# Side-chain swaps in an antibody against ClpS

The starting design is an antibody Fv modelled against the ATP-dependent Clp protease adapter protein ClpS from Pelagibacterium. Nothing here is measured in a lab: the structures are predicted, and every outcome is computed from them.

Target: MSDTSTKQRTQTKLKTARPKLHKVILINDDYTPREFVVKVLESVFRLAEPQAESIMMTAHQKGAAVIAVYTKEIAETKADEAIELSQQFGFPLMVTTEPEE

Starting design: VH: DVQLQESGPSLVKPSQTLSLTCSVTGDSIKGKLSSWIRKFPGNRLEYMGFVLSSGYRSYNPSLKSRISITRDTSKNQYYLDLNSVTTEDTATYYCANNALMYWGQGTLVTVSA VL: DIVLTQSPATLSVTPGNSVSLSCRASQSIGSLLHWYQQKSHESPRLLIKYATQSMSGIPSRFSGSGSGTDFTLSINSVETEDFGMYFCQQVDITGFTFGGGTKLEIK

Backbone model:
Amino acid sequence: MSDTSTKQRTQTKLKTARPKLHKVILINDDYTPREFVVKVLESVFRLAEPQAESIMMTAHQKGAAVIAVYTKEIAETKADEAIELSQQFGFPLMVTTEPEE
Amino acid sequence: DVQLQESGPSLVKPSQTLSLTCSVTGDSIKGKLSSWIRKFPGNRLEYMGFVLSSGYRSYNPSLKSRISITRDTSKNQYYLDLNSVTTEDTATYYCANNALMYWGQGTLVTVSA
Amino acid sequence: DIVLTQSPATLSVTPGNSVSLSCRASQSIGSLLHWYQQKSHESPRLLIKYATQSMSGIPSRFSGSGSGTDFTLSINSVETEDFGMYFCQQVDITGFTFGGGTKLEIK
């Protein structure tokens, strides 16, 4: 029930081991429409439109952009959702994960 | 060739749940977008929702609390449940996959007391 | 909300003549628009994806054009099997919006 109980467990475990966080990274491609990329960022990653536009433009300009940071399992799930969704709409969008250092 | 076939009741009473099955042959529903669309009298099409294997879901906001789409990959089927129907839910119901590339033949469901 | 307005609502044509069907979006949707045909007693069939890309097996007399807010489906030399309903559809991962349709009927 209580978030207080969960927080106490989490704080107690700070000195033992914590799940490592993972970046979710948008990789630029020249084939996926910008409008589609923004919609994926908004829907799968729950970003506001200005954030999604900024990330899409960063990936376009620099080749890649960090979308968000999650635990490993969530990061992989979100990346897989974005990739599967894009494939079903016929686009080669690539989203990867890597550990945050 | 991919084939989709809707099945279920043709008549449902108001306030009941409309339950339909989409049976797919010629391809697996695994890794595919599983969707439902309906066509009202007067030829208006309405998207109802879809689900992906990854758990991503999109439901039409006008139906959000009433609709559920579920899948059974072992039977290569997916399902529509629409709760609390009214006469306004009378329509031809279609299943479709691959971002609406392949459609079933449609099944007319009448909601009437 | 995006609204797709199809015009005309009904188009009467003699076989052999060419026609154009219009779909107008209330906001720019780029090229994210599909065209469907639905003949009497049949399910919808995808004709054109992403405004201009014809699906495999679709007769060459069908073509799509446009982007942004204004889209056109052209049928050169209409054949008797072409009569029926035509729908445009916005491609959106959060849902699909359909136009109200154009009925193509024999004059």

H: and L: mark the binder's heavy and light chains, each numbered sequentially, and residues without a prefix belong to the target.

The Fv sits on a mostly helical surface. From CDR-L3, L:Ile93 nestles among Phe36, Lys39, Val40, Ser43, Leu85 and Phe89, while L:Asp92 forms a salt bridge with Lys39. CDR-H2 lies along Glu81, Glu84 and Leu85, and the backbone of CDR-H1 hydrogen-bonds to Gln88. Each mutant is compared with the working design, meaning the best so far.

## H:Y56I

Q: Is H:Y56I predicted to improve or worsen binding?

A: Worsen it. H:Tyr56, in CDR-H2, lies across Ser43, Val44, Glu81 and Leu85, whereas isoleucine reaches only Glu81. A short, branched side chain probably cannot span this patch as a ring does, and a new hydrogen bond from H:Ser53 to Glu84 does not make up the loss.

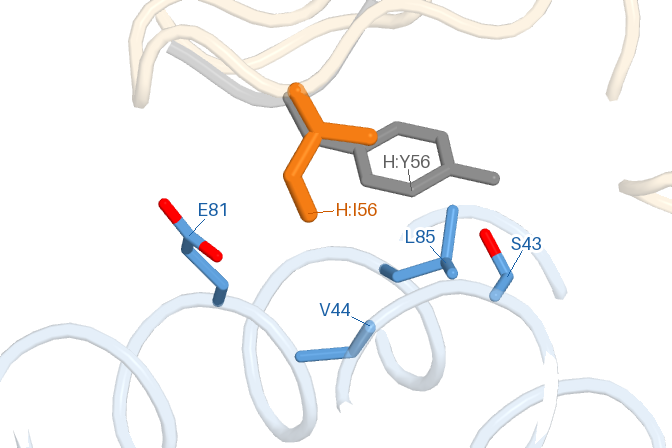
H:Y56I beside Ser43, Val44, Glu81 and Leu85, with the old side chain gray, the new one orange and target residues blue. Each close-up shows one of several predicted models, with close polar atoms joined by dashes; the discussion ignores those that don't recur across predictions.

## H:S58V

Q: In the model, does H:S58V improve binding, or is it a liability?

A: Neither; it's about neutral. Neither side chain at this CDR-H2 position makes steady contact with the target. H:Ser54 loses its packing against Glu81 and H:Tyr56 against Leu85, at no clear cost. The starting sequence stays.

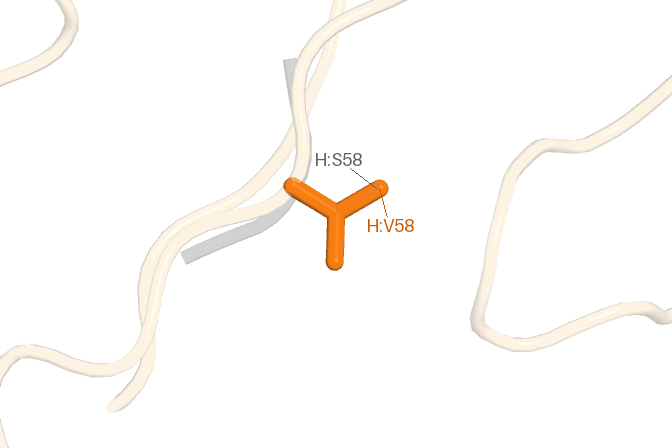
H:S58V, with no target residue near enough to draw.

## H:F50Y and L:G30R

Q: What happens to predicted binding if we go with H:F50Y and L:G30R?

A: It gets far weaker. Beforehand, H:Phe50 in CDR-H2 rests against Leu85, and L:Gly30 in CDR-L1 just grazes Glu35. The mutant cannot be placed on the target with confidence, so there are no new contacts to read. A hydroxyl near leucine or a bulky replacement for glycine could each be disruptive, but their effects cannot be separated.

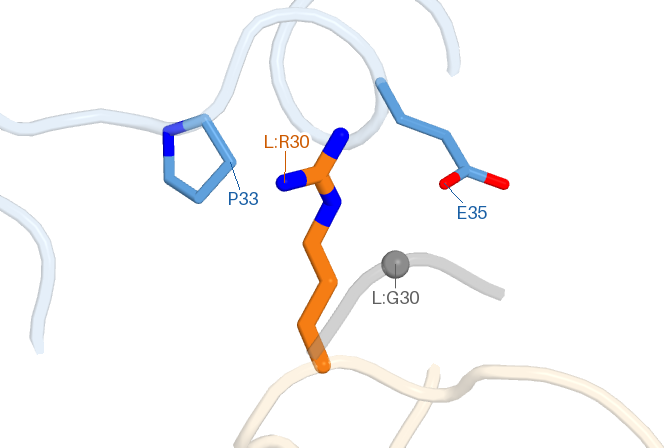
L:G30R with the target's Pro33 and Glu35.

## L:Y50G

Q: Is the computed effect of L:Y50G on affinity positive, negative, or null?

A: Negative. L:Tyr50, in CDR-L2, hydrogen-bonds to the backbone of Phe89 and leans on Phe91. Glycine keeps only a faint touch on Phe91.

Other contacts rearrange: L:His34 takes up a bond to the Phe89 backbone, H:Ala99 bonds to Gln88, and L:Leu32 meets Pro33. However, the backbone bonds from H:Gly31 and H:Leu33 to Gln88, and from H:Ser54 to Glu84, disappear. The tyrosine seems to help position the whole Fv.

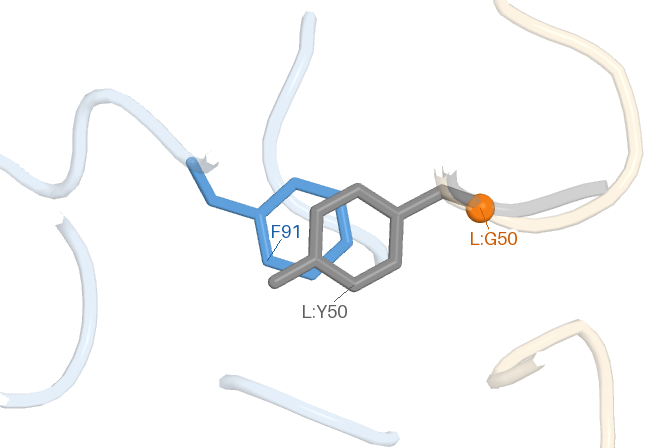
L:Y50G near Phe91, with the old binder laid onto the new pose.

## L:T94N

Q: Would L:T94N be expected to hurt the binder's grip?

A: No, predicted binding holds about steady. L:Thr94, in CDR-L3, only brushes Ser43. Asparagine hydrogen-bonds to it, and L:Leu32 gains contact with Pro33. The new bond may simply replace one to water, and the swap is not kept.

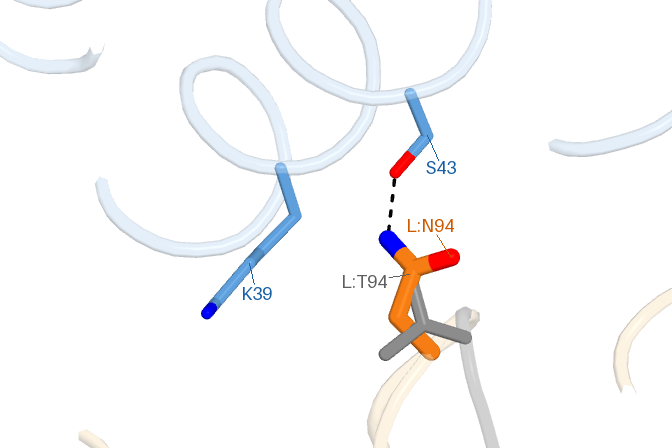
L:T94N alongside Lys39 and Ser43.

## H:S53G

Q: Does the model have H:S53G improving or worsening binding?

A: Neither; it looks neutral. The backbone hydrogen bond from this CDR-H2 residue to Glu84 fades to a marginal contact, while L:Leu32 picks up Pro33. That bond appears dispensable here, and the working design is unchanged.

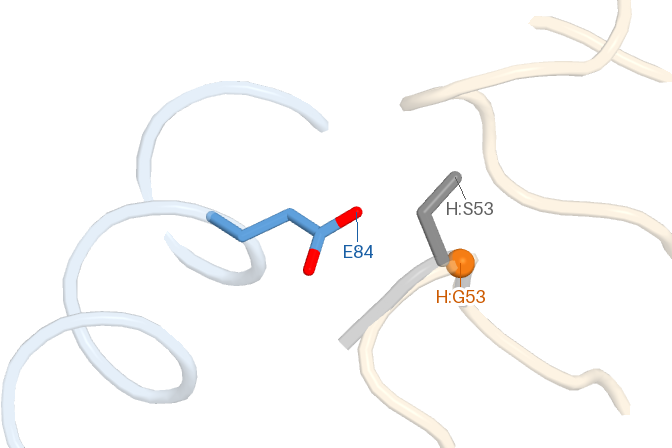
H:S53G next to Glu84.

## L:F96K

Q: Does L:F96K improve predicted binding, or is it a liability?

A: It's a liability. L:Phe96, in CDR-L3, sits against Phe89, which lysine hardly reaches. The likely cost is trading a nonpolar contact for a charge in greasy surroundings.

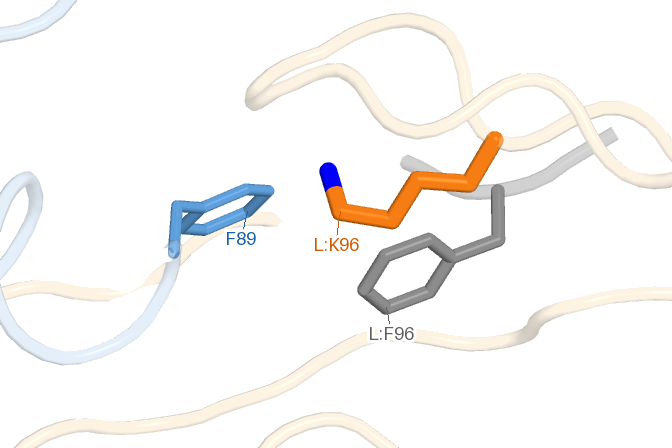
L:F96K next to Phe89.

## H:S53Y

Q: What happens to modelled binding with H:S53Y?

A: Nothing really; it's roughly unchanged. Tyrosine keeps serine's backbone bond to Glu84, but its ring finds no steady partner, and H:Ser54 loses its packing against Glu81. With glycine also tolerated, side-chain size seems to matter little here. Serine stays.

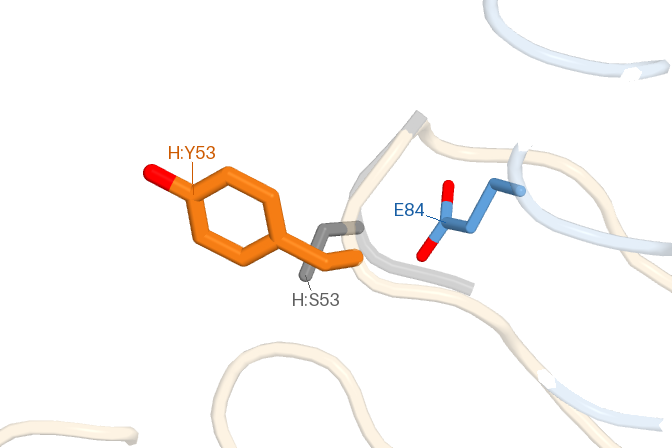
H:S53Y next to Glu84.

## H:Y56F and L:L32F

Q: Together, do H:Y56F and L:L32F have a positive, negative, or null effect on predicted affinity?

A: Positive, and this mutant becomes the working design. H:Phe56 keeps the tyrosine's contacts with Ser43, Val44, Glu81 and Leu85, so the hydroxyl looks unnecessary. In CDR-L1, L:Leu32 only skims Pro33, Glu35 and Phe91, whereas phenylalanine settles against Pro33, Glu35 and Phe36. Elsewhere, H:Leu33 lets go of Phe89 and L:Ile93 of Ser43.

The broader ring plausibly covers this edge of the site better, but neither swap is tested alone, so the credit belongs to the pair.

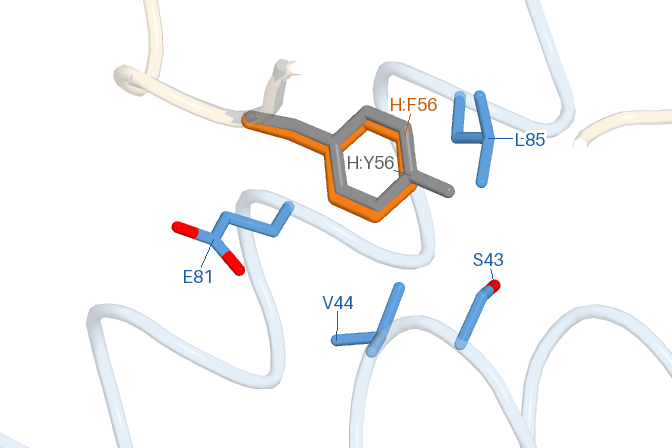
H:Y56F among Ser43, Val44, Glu81 and Leu85.

## L:F96M

Q: Would L:F96M hurt the binder's modelled grip?

A: No, it is predicted to improve it, and the swap is carried forward. In the current working design, L:Phe96 no longer holds a steady contact with the target. Methionine restores the contact with Phe89. It is flexible like lysine but uncharged, which may let it adapt to the space while suiting an aromatic neighbour.

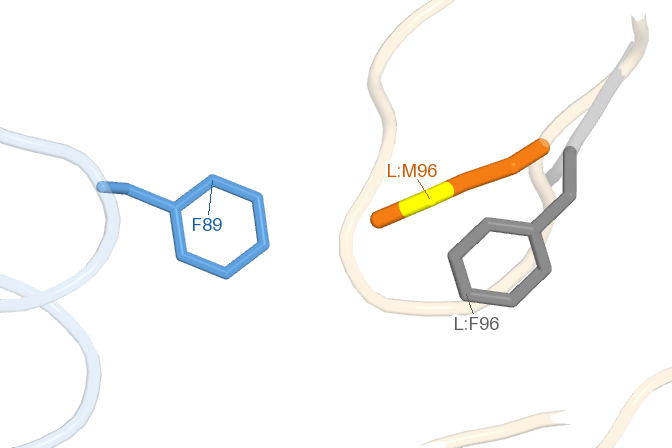
L:F96M next to Phe89.

## H:A99R and L:Y50F

Q: Are H:A99R and L:Y50F together predicted to improve or worsen binding?

A: Worsen it, by a wide margin. In CDR-H3, H:Ala99 lightly touches Gln88, and arginine manages only glancing contact with Gln87 and Gln88. L:Phe50 lacks the hydroxyl for tyrosine's bond to the Phe89 backbone, and it also loses the packing against Phe91. That fits the earlier glycine result, although the bulky, charged arginine may share the blame.

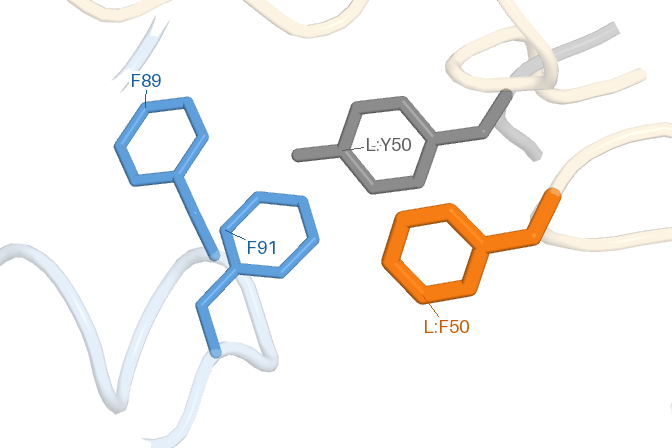
L:Y50F with Phe89 and Phe91.

## H:G55D

Q: Is H:G55D expected to improve binding, or to be a liability?

A: It improves predicted binding and joins the working design. H:Gly55, in CDR-H2, has only a faint contact with Glu81. Aspartate puts a negative charge close to that glutamate, which would normally be unfavorable, so its own contact does not explain the gain.

Around it, H:Leu52 now packs against Glu81, H:Ser53 hydrogen-bonds to Glu81, and H:Leu33 regains Phe89. Lost are the H:Phe50 contact with Leu85 and the backbone bonds from H:Gly31 to Gln88 and H:Ser53 to Glu84. Replacing glycine may settle the loop into a better overall fit.

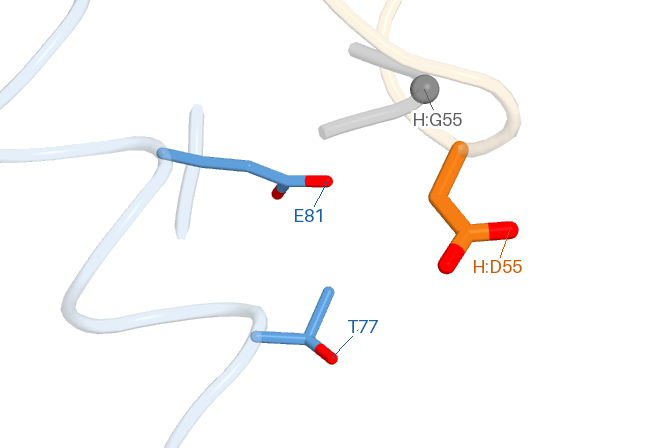
H:G55D near Thr77 and Glu81, with the old binder laid onto the new pose.

## L:I29V and L:Y50N

Q: What happens to computed binding if we go with L:I29V and L:Y50N?

A: It gets weaker. Neither isoleucine nor valine at L:29, in CDR-L1, steadily touches the target. L:Asn50 loses tyrosine's hold on both Phe89 and Phe91, probably because it is too short, and a new bond from H:Asn98 to Gln88 does not compensate. Losing the tyrosine is the likelier cause, though an indirect effect of valine remains possible.

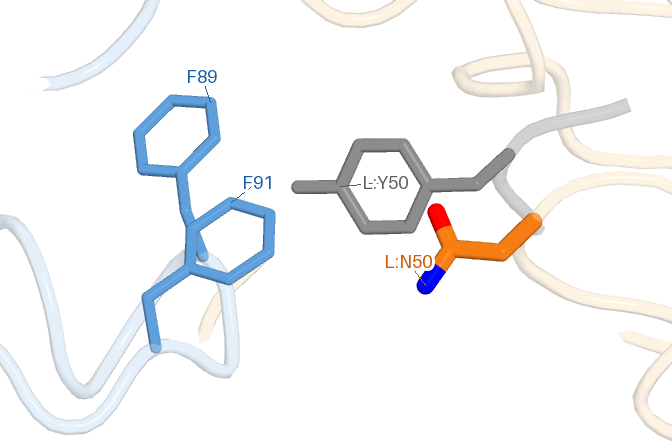
L:Y50N with Phe89 and Phe91.

## H:S58V on the updated working design

Q: Is the predicted effect of H:S58V on affinity now positive, negative, or null?

A: Positive, so it is kept. As before, neither serine nor valine makes steady target contact, but this time H:Phe50 recovers its contact with Leu85. Valine may help indirectly by supporting nearby side chains. The starting design already has that contact, which could be why the same swap is neutral there.

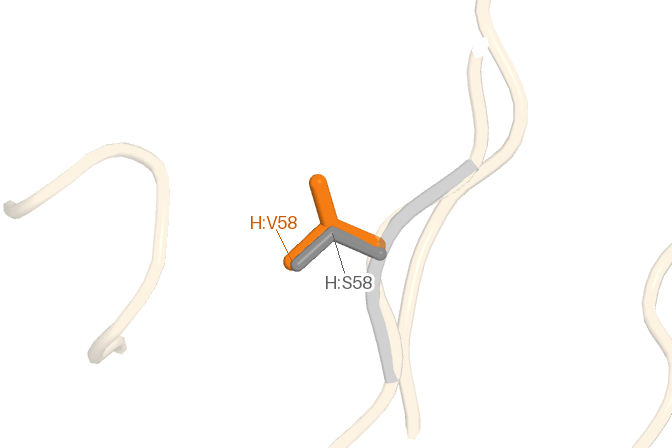
H:S58V in the updated design, with no target residue close enough to show.

## H:K32L

Q: Would H:K32L be expected to hurt the binder's grip?

A: Yes, predicted binding weakens. H:Lys32, in CDR-H1, lies against Gln88, while leucine makes only slight contact. H:Gly31 regains its bond to Gln88 and H:Ser53 switches from Glu81 back to Glu84, but H:Leu52 loses Glu81 and H:Leu33 loses Phe89. Lysine's longer chain may help maintain the arrangement that arrives with H:G55D.

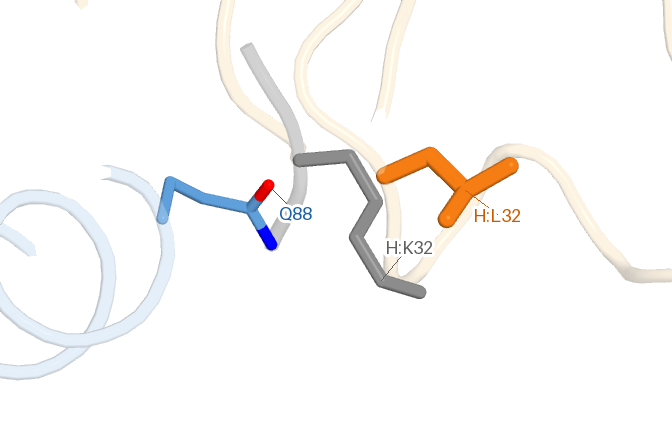
H:K32L next to Gln88.

## The final design

The best design carries H:G55D, H:Y56F, H:S58V, L:L32F and L:F96M. Its predicted binding is far better than the start's, and its interface is modelled with confidence.

Final design: VH: DVQLQESGPSLVKPSQTLSLTCSVTGDSIKGKLSSWIRKFPGNRLEYMGFVLSSDFRVYNPSLKSRISITRDTSKNQYYLDLNSVTTEDTATYYCANNALMYWGQGTLVTVSA VL: DIVLTQSPATLSVTPGNSVSLSCRASQSIGSFLHWYQQKSHESPRLLIKYATQSMSGIPSRFSGSGSGTDFTLSINSVETEDFGMYFCQQVDITGMTFGGGTKLEIK

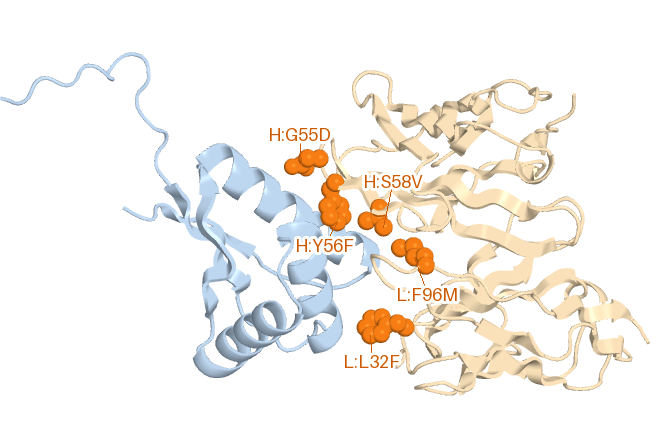
The whole final complex, with the target pale blue, the binder pale orange and side chains that differ from the start as orange spheres.

## What this target wants from a binder

The predictions favor nonpolar cover over Leu85 and Phe89, supplied by H:Leu33, H:Phe50, H:Leu52, L:Val91, L:Ile93 and L:Met96. They favor an aromatic ring at H:56 over Ser43 and Val44 and, as part of a paired swap, phenylalanine at L:32 by Pro33 and Phe36.

Among polar contacts, tyrosine at L:50 is best supported, offering both a ring for Phe91 and a hydroxyl for the Phe89 backbone. H:Lys32 suits Gln88, and the L:Asp92 salt bridge to Lys39 persists, though it is never tested. Aspartate at H:55 and valine at H:58 appear to help indirectly and may depend on their surroundings.

The predictions argue against replacing L:Tyr50, and against isoleucine at H:56, lysine at L:96, leucine at H:32, and the pairs H:F50Y with L:G30R and H:A99R with L:Y50F. Extra bulk at H:53 or an extra hydrogen bond from L:94 brings no clear computed benefit.